Mutating a nanobody against a cyanobacterial PRC-barrel protein

The target was a PRC-barrel domain-containing protein from Cyanophyceae: MNRFTSNQIVSLSCQNSQLYGEVIQVIESRSSLWVRPLWLIVADNFETIDVREGSDLILPMDLFKPALDTEVLPLFSQVIKDSYINHISYPLQDFVQKICQNYPEYFQKNL

The starting binder was a nanobody (VHH): EVQVVESGGGLVQPGGSLRLSCAASGFSSGSLVLLLGWYRQAPGNQHERVAIIWRNGITNYPDSVKGRFTISRDNAKNTGYLQMNSLKSEDTAVYYCATVILLSISDLGNYWGQGTQVTVSS

This is the structural model for those sequences.
């Protein structure tokens, strides 16, 4: 029974920010998800950031939650790359660093 | 055209209550309101987050209002509510509803209401 599936939209929360992404693959041997980023929403200053050109992430599975129901999955599958490329990976890297800092126990469980 | 409209502001005595409503409209039934929140601005200050609620039900409040304010949402109506209890003079501000709406995979937008005045005065 899989908690996550490929093409599922998931979210990752840290403080008042949420990263939305698409599951590319479940990596069961590492208890991790391979996730392609979509949007970073920063509620503290009400900022939304398109991070679709950011690097894919491999992070512990327990950090993620299902974000959108299956009704929207076909729409995401149709949109492979449909907008102007804008390099905004810096906010994504800052978010991931905060995840590592605020939830270190999730990364230590593999020992 | 996307519209966000607040209602429910007014004048109230300290210790009183108000309920704000925020209605989002002007988008197709396939669109999703991912984040709905209330922000406030007193004269001369920056916007302060008051309450947020994500589509999955996760909420967050600053310490200044925690325990006194409650945010909720009705996803079928694309409407959010802020119940404000035990109001204090420092809660006096213009309250704005703000939304993050996914119109399509490539079209994520931020939409603000015009604001509603809340005045707490003896």
């Amino acid at each position: 029974m899989n908690r996550f599936t490929s093409n599922q939209i998931v979210s990752l929360s840290c403080q008042n920010s949420q990263l939305y992404g698409e599951v590319i693959q479940v990596i069961e041997s590492r208890s991790s998800l391979w996730v392609r980023p979509l949007w970073l929403i920063v509620a503290d200053n009400f900022e939304t950031i398109d991070v679709r050109e950011g690097s894919d992430l491999i992070l512990p599975m327990d950090l993620f939650k299902p974000a959108l129901d299956t009704e929207v999955l076909p729409l995401f599958s149709q949109v492979i790359k449909d907008s102007y490329i804008n390099h905004i990976s810096y906010p994504l890297q800052d978010f991931v660093q905060k995840i590592c800092q605020n939830y270190p126990e999730y990364f230590q469980k593999n020992l | 055209e996307v519209q966000v409209v607040e209602s429910g502001g007014g004048l109230v005595q300290p210790g009183g209550s108000l309920r704000l409503s925020c209605a989002a409209s002007g988008f197709s039934s396939g669109s999703l309101v991912l984040l709905l929140g209330w922000y406030r601005q007193a004269p001369g200050n920056q916007h302060e987050r008051v309450a947020i609620i994500w589509r999955n039900g996760i909420t967050n409040y600053p310490d200044s209002v925690k325990g006194r304010f409650t945010i909720s949402r009705d996803n079928a109506k694309n409407t959010g509510y802020l119940q404000m209890n035990s109001l204090k003079s420092e809660d006096t501000a213009v309250y704005y509803c703000a939304t993050v709406i996914l119109l399509s995979i490539s079209d994520l937008g931020n939409y603000w209401g015009q604001g509603t005045q809340v005045t707490v005065s003896s």

The starting site centred on the target's strand residues Tyr20, Trp39, Ile41 and Phe46, with loops contributing Asn16, Ala43, Asp44, Val72 and Phe76. The nanobody met it with all three CDRs and part of its framework. Numbering is sequential along each chain and follows no antibody scheme.

Nothing was measured in a lab: every structure and every outcome came from computation. Each mutant was built on and compared with the reference, the best design up to that point, and its mutations were carried forward only where stated.

1. Trp54Val, in CDR2, lowered predicted affinity. The tryptophan had rested against target Gln18, Tyr20 and Ile41, and the mutant could not be placed with confidence. Valine was probably too small to cover that patch.

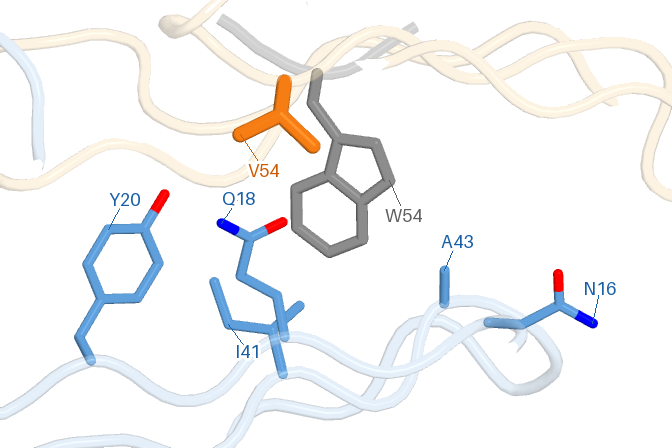
Trp54Val near target Gln18, Tyr20 and Ile41, with the old side chain gray, the new one orange and target residues blue. In every panel, a dashed line is a polar contact in that particular model; the text goes by what most predictions agree on, which may be fewer bonds.

2. Trp54Ser + Ser106Glu gave weaker predicted binding. Serine removed the same aromatic ring, while position 106 in CDR3 had only grazed target Arg52 and Asp82. No reliable pose emerged. Given the first mutant, losing the tryptophan was the likelier cause.

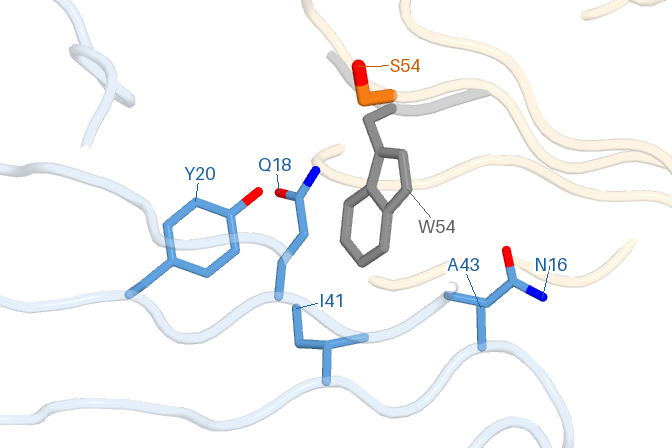
Trp54Ser laid onto the reference pose, beside target Gln18, Tyr20 and Ile41.

3. With Asn60His, in CDR2, predicted affinity was lower. The asparagine had lain against target Asn16 and hydrogen-bonded to it. A bulkier imidazole may not have matched that geometry, although the mutant's placement was too uncertain to tell.

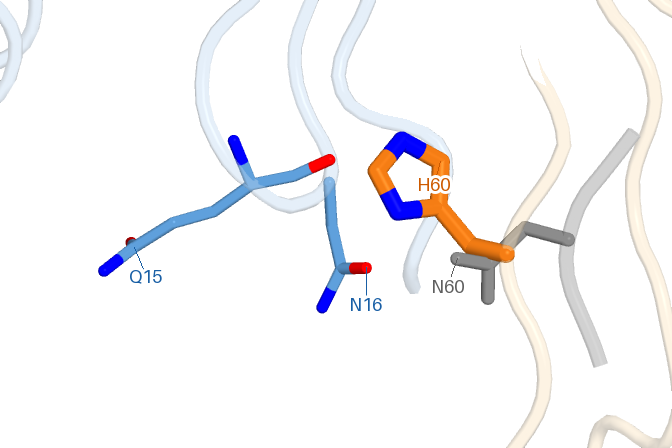
Asn60His beside target Gln15 and Asn16.

4. Leu32Glu + Leu102Lys weakened predicted binding. Leu32 in CDR1 had touched target Val72, and Leu102 in CDR3 had met target Trp39 and Phe76. The mutant had no dependable pose. Charges against these nonpolar groups would be costly to desolvate, but neither mutation was tested alone.

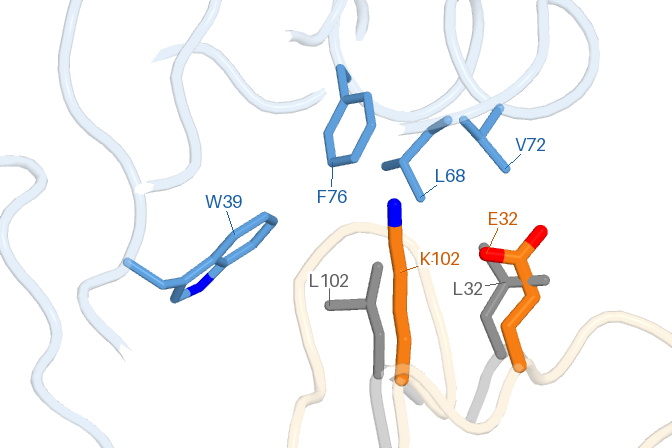
Leu32Glu + Leu102Lys laid onto the reference pose, with target Trp39, Leu68, Val72 and Phe76.

5. Asn56Ile + Thr99Arg + Tyr111Trp came out lower in predicted affinity. Asn56 in CDR2 had only brushed target Ser11 and Gln18, and the two CDR3 residues had scarcely reached target Phe46. Such light contacts did not explain the loss, and the new complex was uncertain.

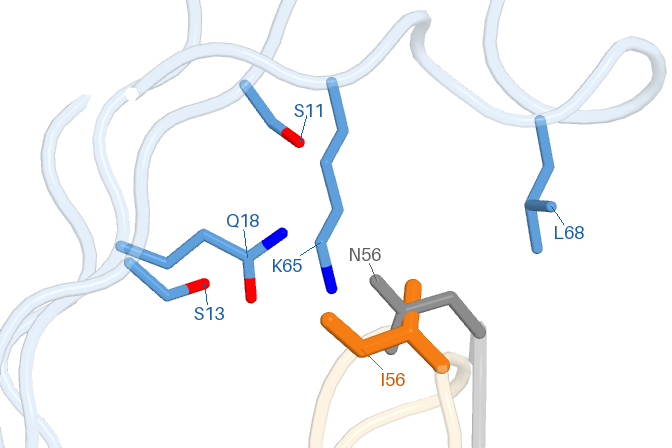
Asn56Ile among target Ser11, Ser13, Gln18 and Lys65.

6. For Leu34Tyr + Ile105Trp + Leu108Tyr, predicted binding was weaker. In CDR3, Ile105 had leaned on target Phe76 and Val79, and Leu108 on target Trp39 and Thr48. Leu34 in CDR1 had made only glancing contacts. Three larger rings may have crowded the interface, though there was no trustworthy pose to confirm it.

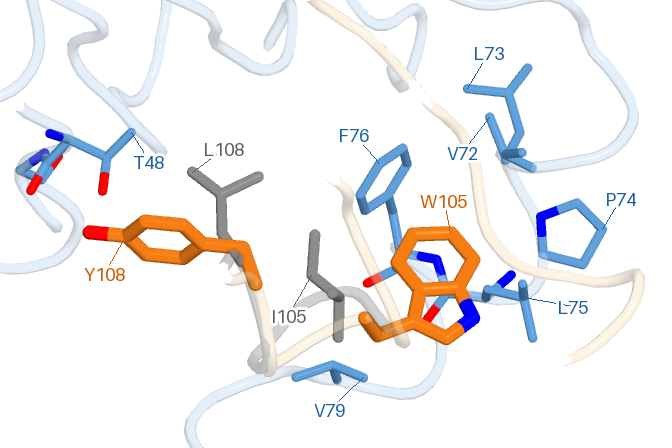
Ile105Trp + Leu108Tyr laid onto the reference pose, near target Thr48, Phe76 and Val79.

7. Ile105Leu + Ser106Asp + Leu108Ile, all in CDR3, raised predicted affinity and became the reference. Residue 105 left target Phe76 and Val79 for Ile9, Leu73 and Leu75, and its backbone hydrogen-bonded to target Trp39 and the backbone of Pro74. Asp106 took up target Phe76 and bonded to the backbone of Ser77, while Ile108 kept the leucine's partners.

Binder Leu102 traded target Phe76 for Leu73, and binder Ser104 gained target Pro74. Better seating of the loop probably outweighed losses such as binder Trp54's contact with target Tyr20, but no single mutation could be credited.

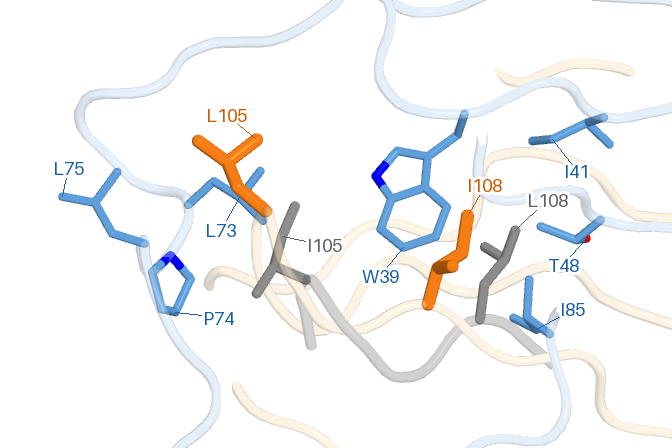
Ile105Leu + Leu108Ile with target Trp39, Thr48, Leu73, Pro74 and Leu75.

8. Asn56Asp, in CDR2, strengthened predicted binding and was carried forward. Where asparagine had hardly touched target Gln18, aspartate hydrogen-bonded to it and formed a salt bridge with target Lys65. Adding a complementary charge without adding bulk was the likely benefit. Binder Asn110 also regained its starting hydrogen bond to the backbone of target Phe46.

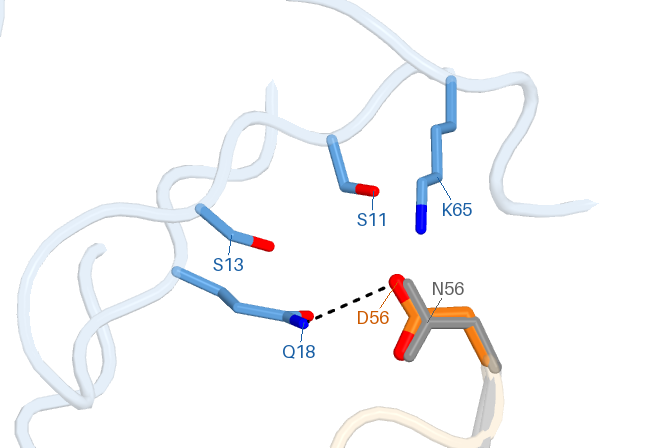
Asn56Asp with target Ser11, Ser13, Gln18 and Lys65.

9. Trp54Ser + Leu102Ile made predicted affinity far lower. Trp54 had covered target Ser17, Gln18 and Ile41, and Leu102 had reached target Leu68 and Leu73. The mutant found no convincing placement. This fitted the earlier losses at position 54, although the different branching at 102 may have contributed.

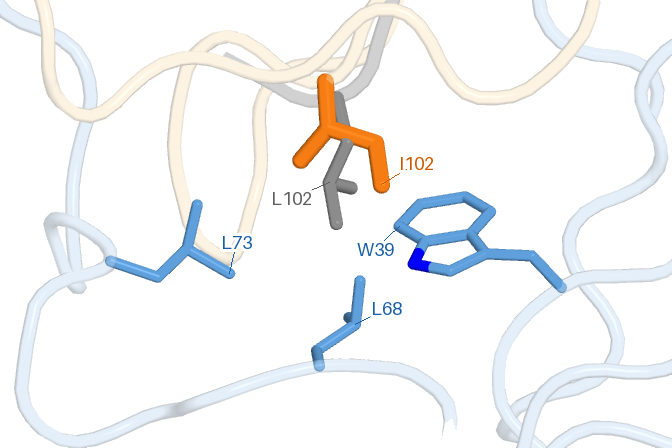
Leu102Ile laid onto the reference pose, with target Trp39, Leu68 and Leu73.

10. With Leu34Tyr + Ile52Val + Ile58Ala, predicted binding was much weaker. Leu34 by then sat against target Tyr20 and Ile41. In CDR2, Ile52 met target Asn16 and Ala43, while Ile58 was peripheral. Crowding at 34 and lost packing at 52 were both plausible, but the pose was unresolved.

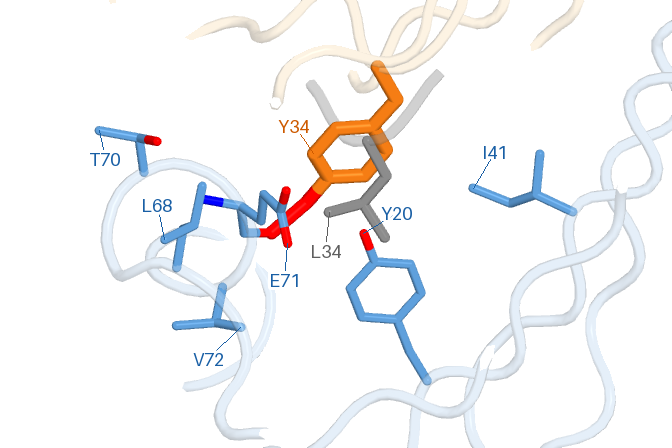
Leu34Tyr near target Tyr20, Ile41 and Leu68.

11. Leu102Arg + Ser104Asn + Tyr111Phe, all in CDR3, sharply lowered predicted affinity. Ser104 had lain along target Pro74 to Phe76 and bonded to the backbone of Ser77, whereas Tyr111 had been marginal. Arginine probably suited target Leu68 and Leu73 poorly, though without a credible pose the blame could not be divided.

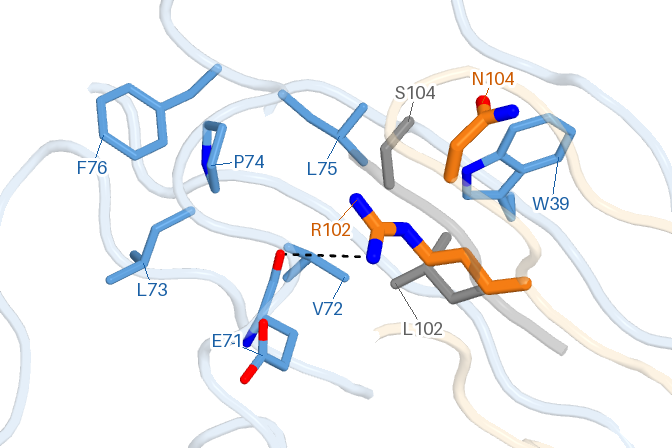
Leu102Arg + Ser104Asn with target Trp39 and the stretch from Glu71 to Phe76.

12. Leu102Gly + Tyr111Phe left predicted binding far weaker. Glycine gave up target Leu68 and Leu73 and merely skimmed Leu75, and binder Ser104 lost target Pro74. Residue 111 still only brushed target Phe46, so I would suspect the glycine, which may have loosened CDR3 as well as removing a side chain.

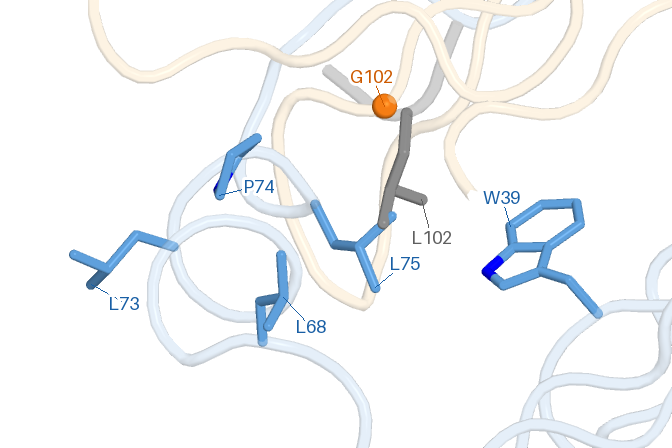
Leu102Gly beside target Leu68, Leu73 and Leu75.

13. After Asn60Asp + Ser104Asn, predicted affinity was about the same, and the reference stayed. Asp60 kept the hydrogen bond to target Asn16. Asn104 held none of serine's contacts steadily, binder Leu102 lost target Leu68 and Leu73, and binder Leu105 also lost target Leu73. A new salt bridge from binder Asp106 to target Arg52 may have compensated, or those contacts mattered less than they appeared to.

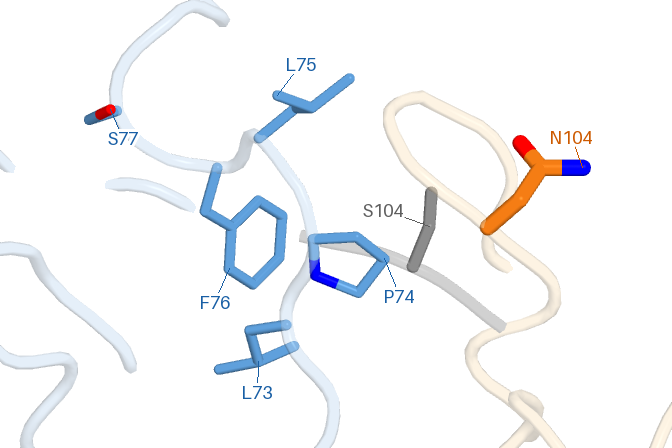
Ser104Asn along the target loop from Leu73 to Ser77.

14. Trp54His + Asn110Tyr produced much weaker predicted binding. Histidine offered a smaller ring to target Ser17, Gln18 and Ile41. Tyrosine replaced a CDR3 amide that had bonded to target Thr48 and the backbone of Phe46. Either change could have been why no clear binding mode emerged.

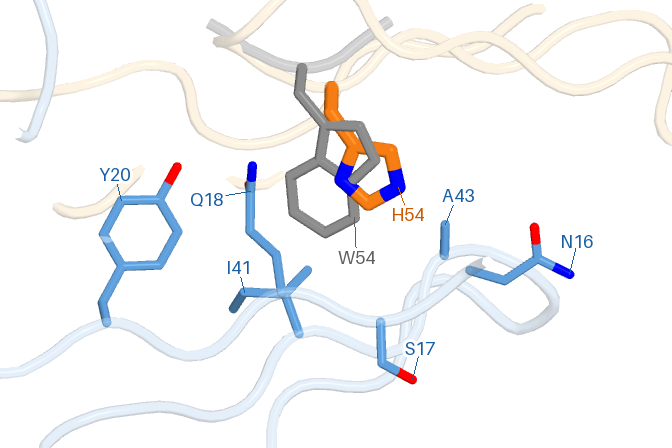
Trp54His near target Ser17, Gln18 and Ile41.

15. Asp56Tyr lowered predicted affinity greatly. The tyrosine reached target Ala67 and Leu68 and bonded to the latter's backbone, but gave up the links to target Gln18 and Lys65. Binder Leu32, Ile52 and Trp54 also lost packing, although binder Asp106 paired with target Arg52. The new contacts apparently could not replace a small, well-placed carboxylate.

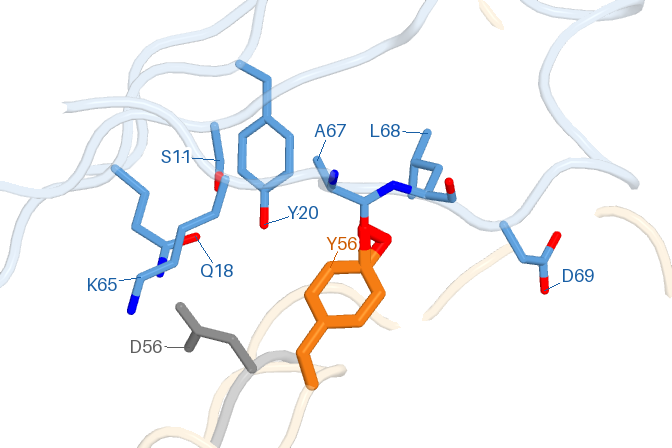
Asp56Tyr with target Gln18, Lys65, Ala67 and Leu68.

16. Ser31Ala, in CDR1, left predicted binding essentially unchanged and was not kept. Both side chains only grazed target Leu73, so the hydroxyl seemed to contribute little.

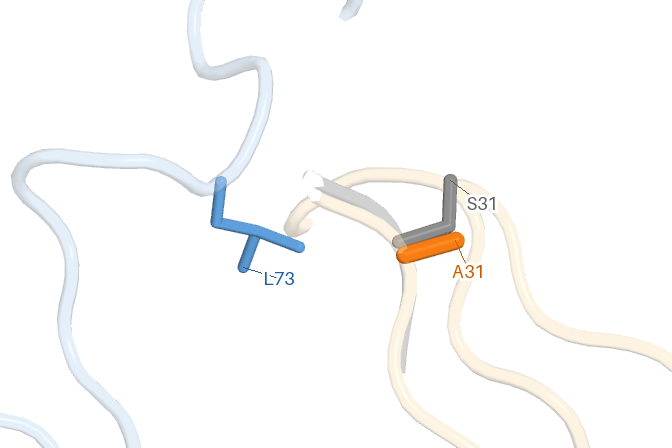
Ser31Ala beside target Leu73.

17. For Ile108Phe + Gly109Arg, in CDR3, predicted affinity was far lower. Phe108 kept target Trp39 but exchanged Thr48 for Ile41, and binder Ser104 lost target Pro74. Residue 109 had no stable contact before or after. The larger ring or the loss of glycine's backbone freedom may have distorted the loop.

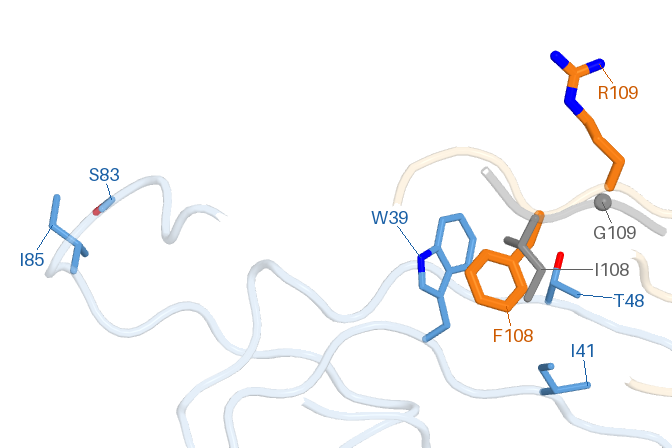
Ile108Phe + Gly109Arg with target Trp39, Ile41 and Thr48.

18. Gly30Ser + Leu103Phe gave stronger predicted binding and became the reference. Before and after, residue 30 in CDR1 only skirted target Val72, Leu73 and Pro74, and residue 103 in CDR3 the latter two. The contacts did not explain the gain.

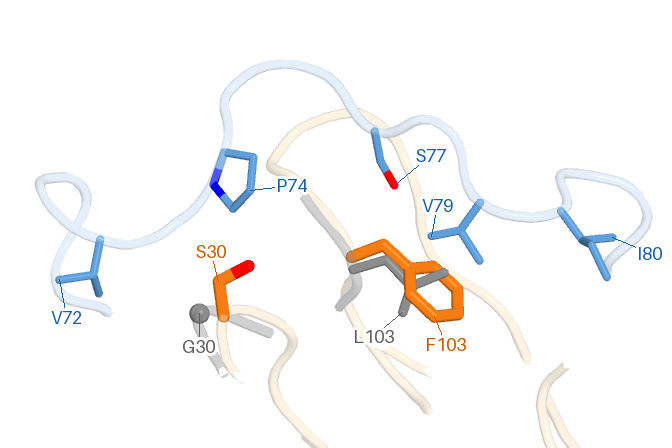
Gly30Ser + Leu103Phe near target Val72, Pro74 and Ser77.

19. Val100Ile + Phe103Val + Asp107Phe, all in CDR3, weakened predicted binding severely. Ile100 kept target Ile41 and Phe46, Val103 had no lasting contact, and residue 107 left target Ser77 for a faint touch on Ser83. Binder Leu102, Ser104 and Leu105 lost target Leu73, Pro74 and Ile9 respectively, while binder Asp106 gained target Ile80. This suggested a shift of the loop, which could not be pinned on one mutation.

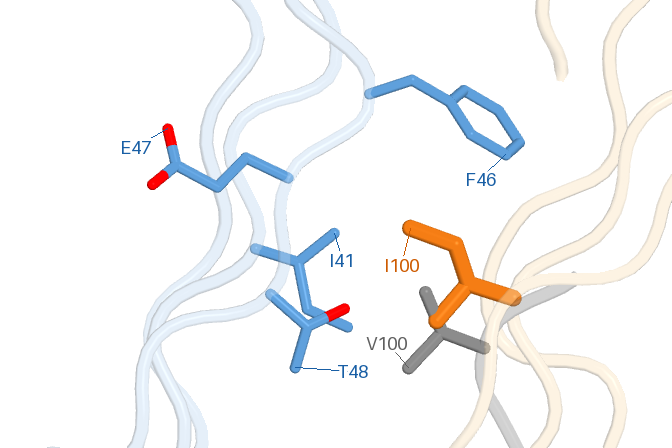
Val100Ile with target Ile41, Phe46, Glu47 and Thr48.

The best design overall was mutant 18: EVQVVESGGGLVQPGGSLRLSCAASGFSSSSLVLLLGWYRQAPGNQHERVAIIWRDGITNYPDSVKGRFTISRDNAKNTGYLQMNSLKSEDTAVYYCATVILFSLDDIGNYWGQGTQVTVSS

It carried Gly30Ser + Asn56Asp + Leu103Phe + Ile105Leu + Ser106Asp + Leu108Ile. Its predicted affinity was far higher than the starting nanobody's, and its interface was modelled with moderate confidence.

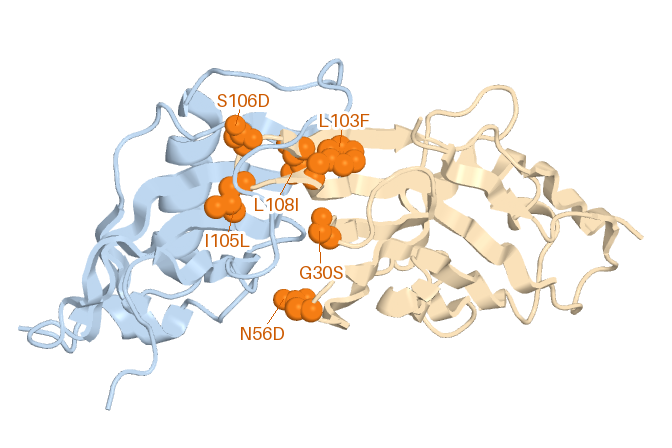
The whole final complex, with the target pale blue, the binder pale orange and the side chains that differ from the start as orange spheres.

In CDR2, the predictions favored tryptophan at 54, over target Gln18 and Ile41, and aspartate at 56, facing target Gln18 and Lys65. Single mutants supported both. At 60, asparagine or aspartate kept the hydrogen bond to target Asn16.

In CDR3, they favored Leu105, Asp106 and Ile108 as a set, with aliphatic side chains against target Ile9, Trp39, Leu73 and Leu75, and hydrogen bonds to the target loop's backbone. Every mutant that replaced binder Leu102 fared worse, though always alongside other mutations. Binder Ser30 and Phe103 helped as a pair, for no evident reason.

Binder Tyr39, Ala98, Val100, Asn110 and Trp112 surrounded target Phe46 in both the starting and final designs, and framework Arg49 paired with target Asp44. These were not tested individually.

The predictions disfavored smaller residues at binder position 54, tyrosine at 56 and histidine at 60. On the weaker evidence of combined mutations, they also disfavored charges at 32 or 102, glycine at 102, and aromatic rings at 34 or 108.